Client: A lone cysteine sits among the many hydrophobic residues of this site, on a NERD domain-containing protein from Massilia sp. YMA4.

The target, possibly a single domain, is: MNDWFSRHLLPYVAICQAPGSFAPLFRGAVKRPDFLMLVEGVGLLAIDAKNKKCSHGFTLELETELKKAVAFERLFRLPLWYAFSDCDAGMDGWYRISALKAVEVGMTRTATDSKLAFLAIELKHFEHIRIPADLAKLYTHRAGRYERLRDLGG

The starting minibinder is: HRKVKLRLRKKGNRLKVKITVTDDGEEDSLEMEMVFPGSKFSDEDFEEEIDLDDFPAFFAKHFKNFSPRLRFFISIVFRIFFFFLLFS

Computed backbone of the complex, before any changes:
């Protein structure tokens, strides 16, 4: 992820992930993102990078991952994006989904061995980010919703 | 009132920041690395202990050469990190 930001001349903050560098109160309850960025046209946001095998999408654990991400968003009022890269392929770019969108569209499943709940999220719900201009494209998918809401409420 | 130790290390296009808070003999710290592609900083390694009330003067001194947009971004990042450390 940081190589991609650097190649595209995007300033970012990398947050240290060492175990002793995060307050004990937050370790079990609030997500520590990997990066903070100020993205032109979007604003300030947090990013959590995931390197996982992509089959027909990606997965996120509910209790150990998504609950903490939602807690982060509520506490700091900052959007959190998951940035997925396929660990089995040298993919050009990465797949973005917001924590809010993941909760909205994910299918809840239970892991057979651990009994832990997770979300399975189809690839169609991700935005494929290849160039910096793609970072702002989330708004184009919502333009129709805004038009419909404007028609109803003025 | 808490004392905050700040270490700033500039090298290349990177600014490493370590923030350490000491409260009644207990220390908590957090590290970050800010990366500004296309920039080149003079090498610097600096450490200062301040009262938190003095942070605005510290910030103005050490980040005056950054654009207003970048100063705003960095100030928000510091506020988040102080929140992580002070409300633990």
């Amino acid at each position: 992820m940081n190589d991609w930001f650097s190649r595209h001349l995007l300033p970012y903050v990398a947050i240290c992930q060492a175990p002793g560098s995060f307050a004990p109160l937050f370790r079990g309850a609030v997500k520590r993102p990997d990066f903070l960025m100020l993205v032109e046209g979007v604003g300030l946001l947090a990013i959590d990078a995931k390197n996982k095998k992509c089959s027909h999408g990606f997965t996120l654990e509910l209790e150990t991952e998504l609950k903490k991400a939602v807690a982060f968003e509520r506490l700091f009022r900052l959007p959190l994006w998951y940035a997925f890269s396929d660990c089995d392929a040298g993919m050009d770019g990465w797949y973005r989904i917001s924590a809010l969108k993941a909760v909205e569209v994910g299918m809840t499943r239970t892991a057979t061995d651990s009994k832990l709940a997770f979300l399975a999220i189809e690839l169609k719900h991700f935005e494929h980010i290849r160039i910096p201009a793609d970072l702002a494209k989330l708004y184009t998918h919502r333009a129709g919703r805004y038009e419909r809401l404007r028609d109803l409420g003025g | 009132h808490r004392k905050v130790k700040l270490r700033l290390r500039k090298k290349g296009n990177r600014l490493k920041v370590k923030i350490t808070v000491t409260d009644d003999g207990e220390e908590d710290s957090l590290e970050m690395e800010m990366v500004f592609p296309g920039s080149k900083f003079s090498d610097e390694d600096f450490e200062e202990e301040i009262d938190l009330d003095d942070f605005p003067a510290f910030f103005a001194k050490h980040f005056k050469n950054f654009s207003p947009r970048l100063r705003f971004f960095i100030s928000i990042v510091f506020r988040i990190f102080f929140f992580f450390l002070l409300f633990s």

How do they meet?

Consultant: Every structure and outcome here is a computed prediction, untested by experiment. The binder's third strand pairs with the backbone of target Tyr12, Ala14 and that cysteine, Cys16, while its second helix covers the neighboring hydrophobic surface. Each round makes substitutions in the reference, the best binder so far.

Client: What do the loop substitutions F36M and F87S do?

Consultant: Predicted affinity is about unchanged, so the reference stays. Binder position 36 grazes target Pro11 either way, and Ser87 gives up only a faint contact with target Phe26.

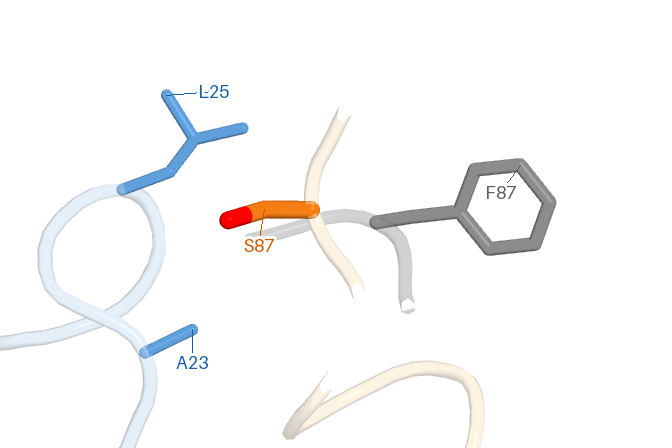
F87S beside target Ala23 and Leu25, with the old side chain gray, the new one orange and target residues blue. Each close-up shows one of several predicted models, with close polar atoms joined by dashes; the description keeps to bonds found in a majority of the models.

Client: And L30S in the third strand, with S88V at the tail?

Consultant: The modelled interface holds level, and neither is kept. Ser30 adds a hydrogen bond to the backbone of target Ser21, while Val88 lets go of target Ala23. Gains and losses may cancel.

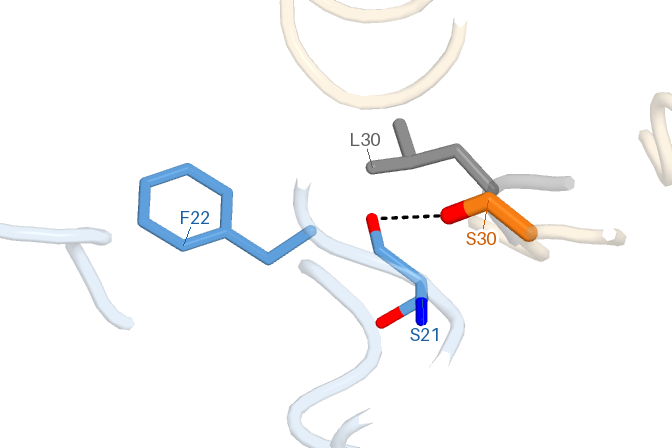
L30S with target Ser21 and Phe22.

Client: What about E31D in that strand and R69L in the second helix?

Consultant: Predicted affinity decreases, so both are dropped. Asp31 still pairs with target Cys16. Leu69 rests against target Leu38 but cannot make arginine's hydrogen bond to its backbone. That loss could matter, as could aspartate's poorer fit to strands.

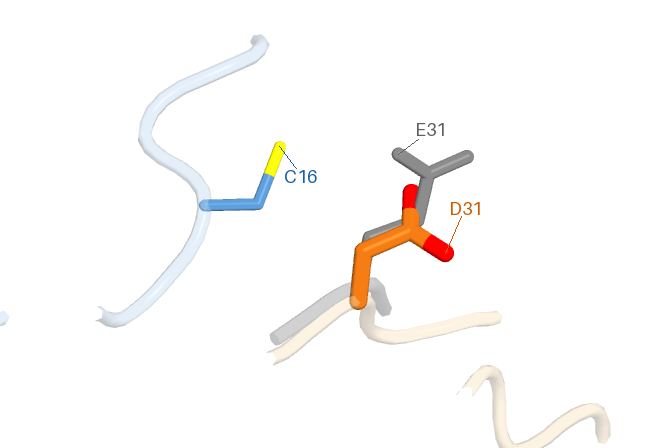
E31D with target Cys16.

Client: How do M34Q in the strand and F36K just beyond it fare?

Consultant: This variant is predicted to bind far more weakly and cannot be placed reliably. In the reference, Met34 lies against target Val13 and Phe36 skims target Pro11. Polar replacements plausibly suit those nonpolar neighbors poorly, though their effects cannot be separated.

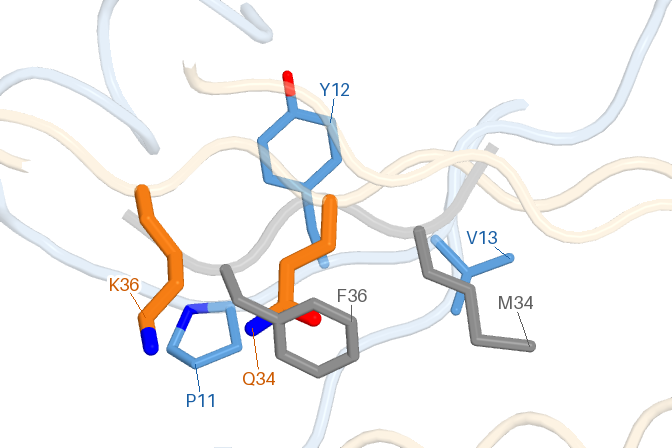
M34Q and F36K laid onto the earlier design's pose, with target Pro11, Tyr12 and Val13.

Client: What follows from L30Y with the helix substitution L70V?

Consultant: The pair is computed to be unfavorable. Tyr30 only brushes target Ser21, where leucine sits snugly, and position 70 has no lasting contact either way. Binder Phe73 also loses target Leu36 and Leu44, suggesting a less well seated helix.

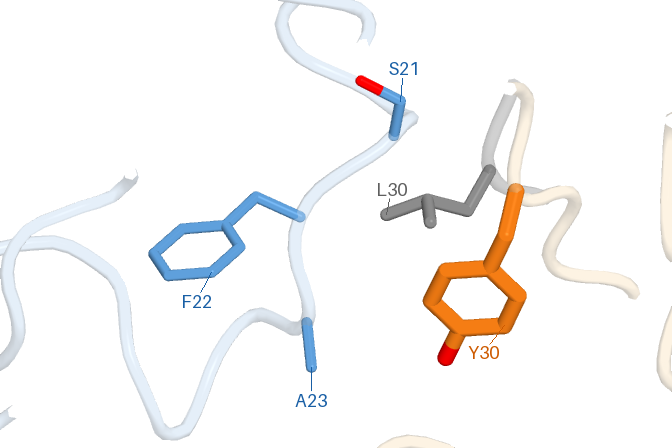
L30Y with target Ser21, Phe22 and Ala23.

Client: And F73M with F84Y, both in the helix?

Consultant: Predicted binding hardly moves, and the start remains the reference. Position 73 keeps target Leu38 but trades Val13, Leu36, Met37 and Leu44 for Pro11 and Tyr12. Position 84 leaves target Phe22, Phe26 and Phe76 for Leu25. The contacts don't explain why this costs so little.

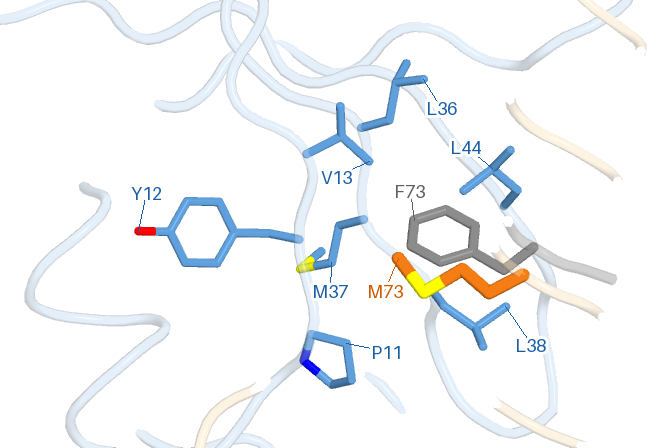
F73M with target Pro11, Tyr12, Val13, Leu36, Met37, Leu38 and Leu44.

Client: What about P37I in the loop and F81Y in the helix?

Consultant: The modelled interface deteriorates sharply, leaving no dependable binding pose. The reference sets Pro37 against target Leu9 and Leu10, and Phe81 against target Ile15. Losing proline's rigidity or burying a hydroxyl could be responsible.

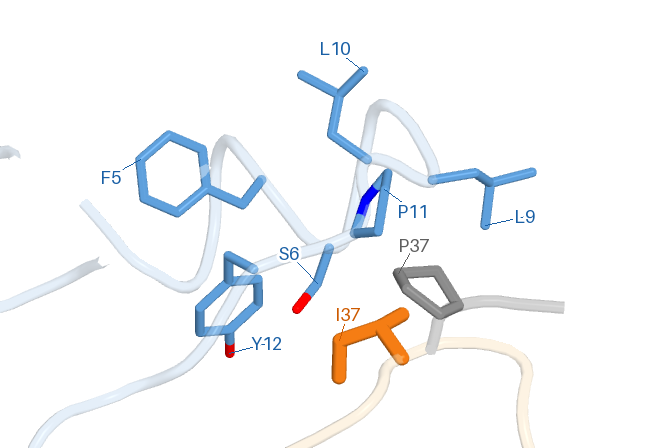
P37I with target Leu9, Leu10, Pro11 and Tyr12.

Client: How about S29T in the strand and F87L in the tail?

Consultant: Predicted affinity increases, and this becomes the reference. Both old residues make only glancing contact, whereas Thr29 forms a backbone hydrogen bond with target Phe22 and Leu87 settles against target Leu75. Threonine favors strands and may help extend the pairing, but either substitution could supply the gain.

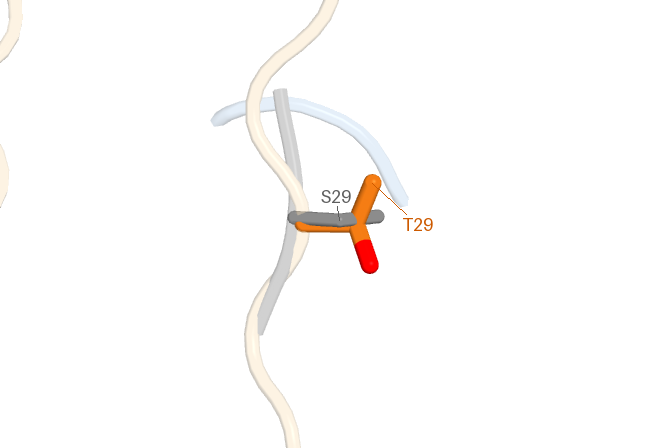
S29T, with no target residue near enough to draw.

Client: What happens with E33K in the strand and V77I in the helix?

Consultant: They are predicted to weaken binding greatly, and the binder's placement becomes uncertain. In the reference, Glu33 pairs with target Ala14 through its backbone, and Val77 meets target Val13. The charge reversal may disturb the strand, or the larger isoleucine may crowd the interface.

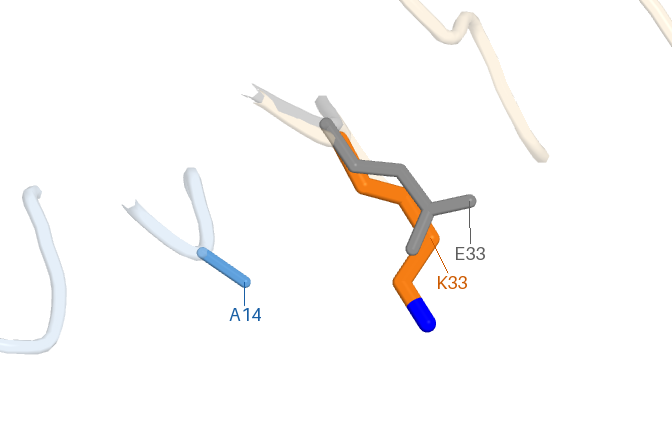
E33K with target Ala14.

Client: And L15A in the second strand, with D28H in the third?

Consultant: The design is predicted to bind more tightly, so both carry forward. Where Asp28 merely grazes target Pro24, the His28 ring lies against target Ala23 and Pro24. Binder position 15 has no stable contact before or after, making histidine the likelier contributor, though it isn't tested alone.

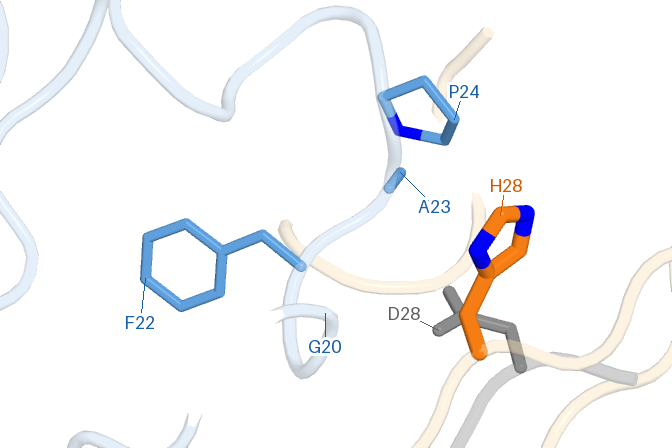
D28H with target Gly20, Phe22, Ala23 and Pro24.

Client: What do F36D in the loop and L85K in the helix do?

Consultant: Predicted affinity decreases, and the reference stands. Phe36 by now rests firmly on target Pro11, which aspartate scarcely reaches. Lys85 loses leucine's faint contacts with target Ser21 and Ala23. Replacing ring-against-ring packing with a charge is a plausible cost.

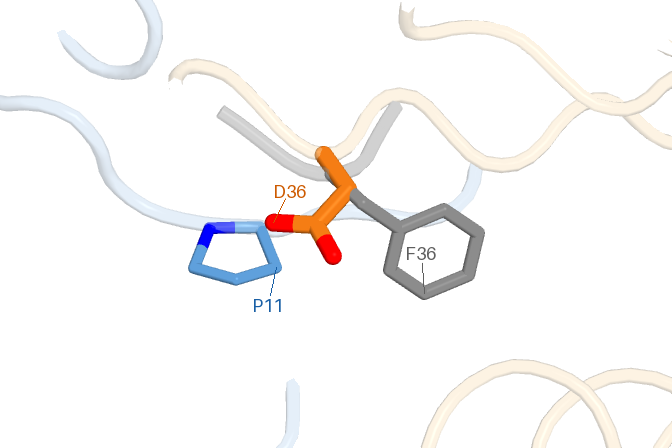
F36D with target Pro11.

Client: How about R9K in the first strand and L70Y in the helix?

Consultant: The pair is computed to be roughly neutral and isn't retained. Binder position 9 stays out of steady contact, and tyrosine at 70 leans on target Pro11 as the reference's leucine now does.

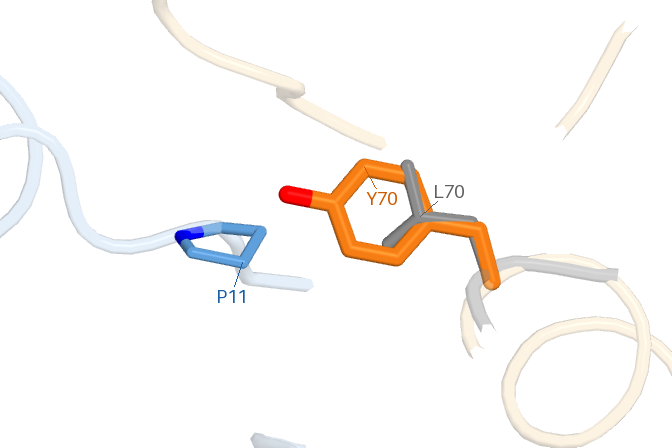
L70Y with target Pro11.

Client: And the helix substitutions R69Q and F81Y?

Consultant: Predicted affinity decreases steeply. Gln69 loses arginine's hydrogen bond to target Leu38 and the salt bridge this reference makes with target Glu40. Tyr81 still contacts target Ile15, but may bury its hydroxyl there. Both variants containing F81Y fare very poorly, which casts suspicion on it without isolating it.

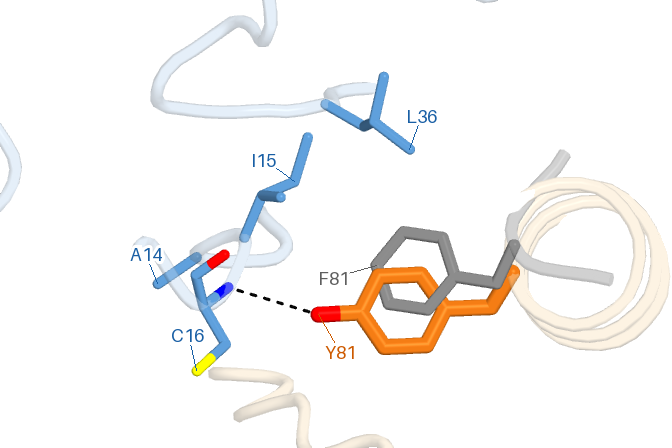
F81Y with target Ala14, Ile15, Cys16 and Leu36.

Client: What about L30M in the strand and F83T in the helix?

Consultant: The modelled interface improves, giving a new reference. Met30 keeps target Phe22 but loses Ser21, and Thr83 keeps target Phe76 but loses Phe26 and Leu75. The contacts don't account for the gain. Perhaps a flexible methionine and a smaller threonine ease crowding around the target's aromatic rings.

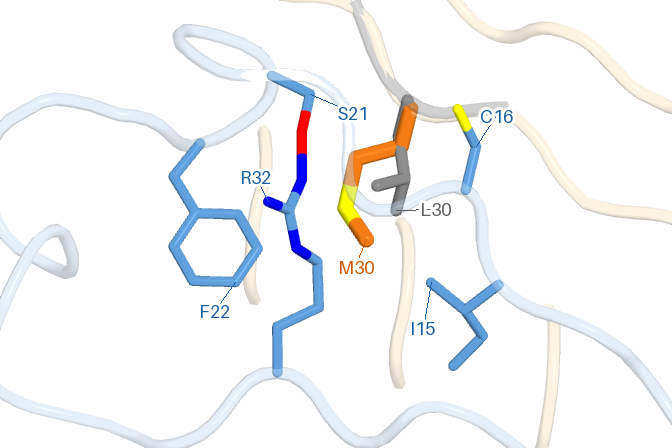
L30M with target Ile15, Cys16, Ser21, Phe22 and Arg32.

Client: How do F84W in the helix and L87V in the tail compare?

Consultant: Predicted binding stays much the same, so neither is adopted. Trp84 retains target Phe26, Phe72 and Phe76, exchanging Phe22 and Val30 for Ile15 and Pro33. The shorter Val87 loses target Phe26. The pocket seems to accommodate a larger ring.

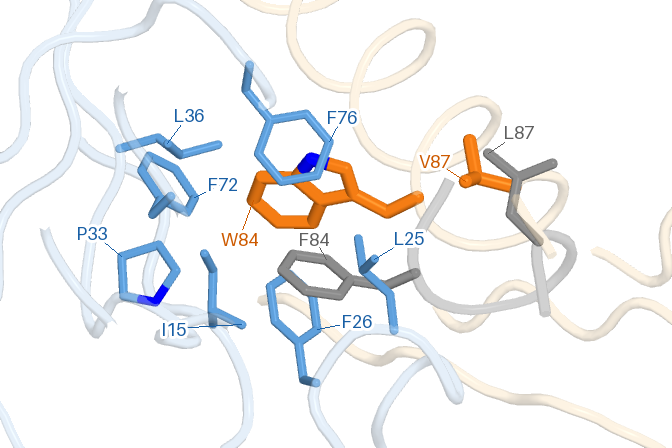
F84W and L87V with target Ile15, Phe26, Pro33, Phe72 and Phe76.

Client: And T29S in the strand, with R69I in the helix?

Consultant: There is no appreciable change in predicted affinity, and the reference holds. Position 29 now only skims target Ser21 and Phe22 with either residue. Arg69 in this reference simply lies against target Leu38, and isoleucine does likewise.

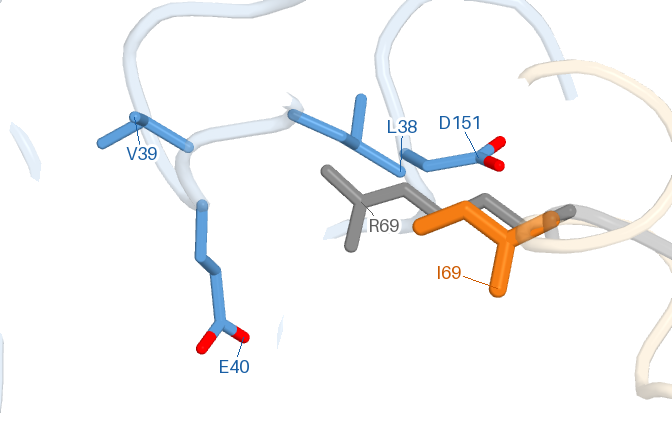
R69I with target Leu38, Val39, Glu40 and Asp151.

Client: Which design comes out best overall?

Consultant: The one carrying L15A, D28H, S29T, L30M, F83T and F87L. It is predicted to bind far more tightly than the start, with a confidently modelled interface.

Its sequence is: HRKVKLRLRKKGNRAKVKITVTDDGEEHTMEMEMVFPGSKFSDEDFEEEIDLDDFPAFFAKHFKNFSPRLRFFISIVFRIFFTFLLLS

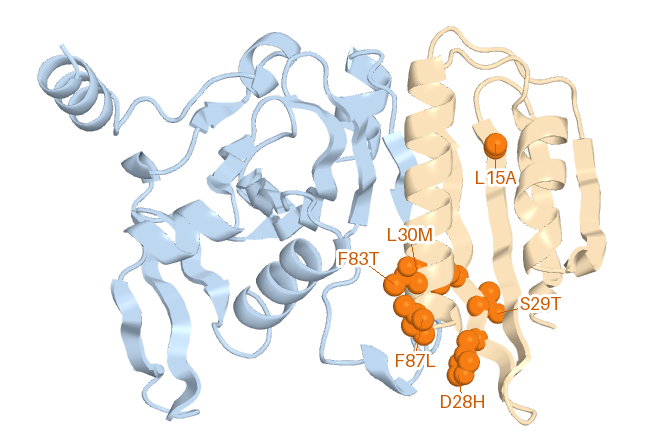
The whole final complex, with the target pale blue, the binder pale orange and side chains that differ from the start as orange spheres.

Client: So what does this target want from a binder?

Consultant: The predictions favor a pairing strand beside a hydrophobic helix. Binder Glu31, Glu33 and Val35 make backbone hydrogen bonds with target Cys16, Ala14 and Tyr12, while binder Met32 and Met34 cover target Val13. At one end, His28 and Met30 meet target residues 22 to 24. At the other, the nonpolar rings of Phe36 and Pro37 cover target residues 9 to 11.

On the binder's helix, Phe73, Ile76, Val77, Ile80 and Phe81 supply the hydrophobic face, and an aromatic residue at 84 fits the target's phenylalanine cluster. Smaller residues serve at 83 and 87, and position 69 can take arginine or isoleucine in the final design.

The predictions argue against charge at binder position 36 and tyrosine at 81, each unfavorable with different partners. M34Q, P37I, E33K and V77I also call for caution, as do the pairs E31D with R69L and L30Y with L70V. Because every round changes two residues, these individual preferences remain inferences.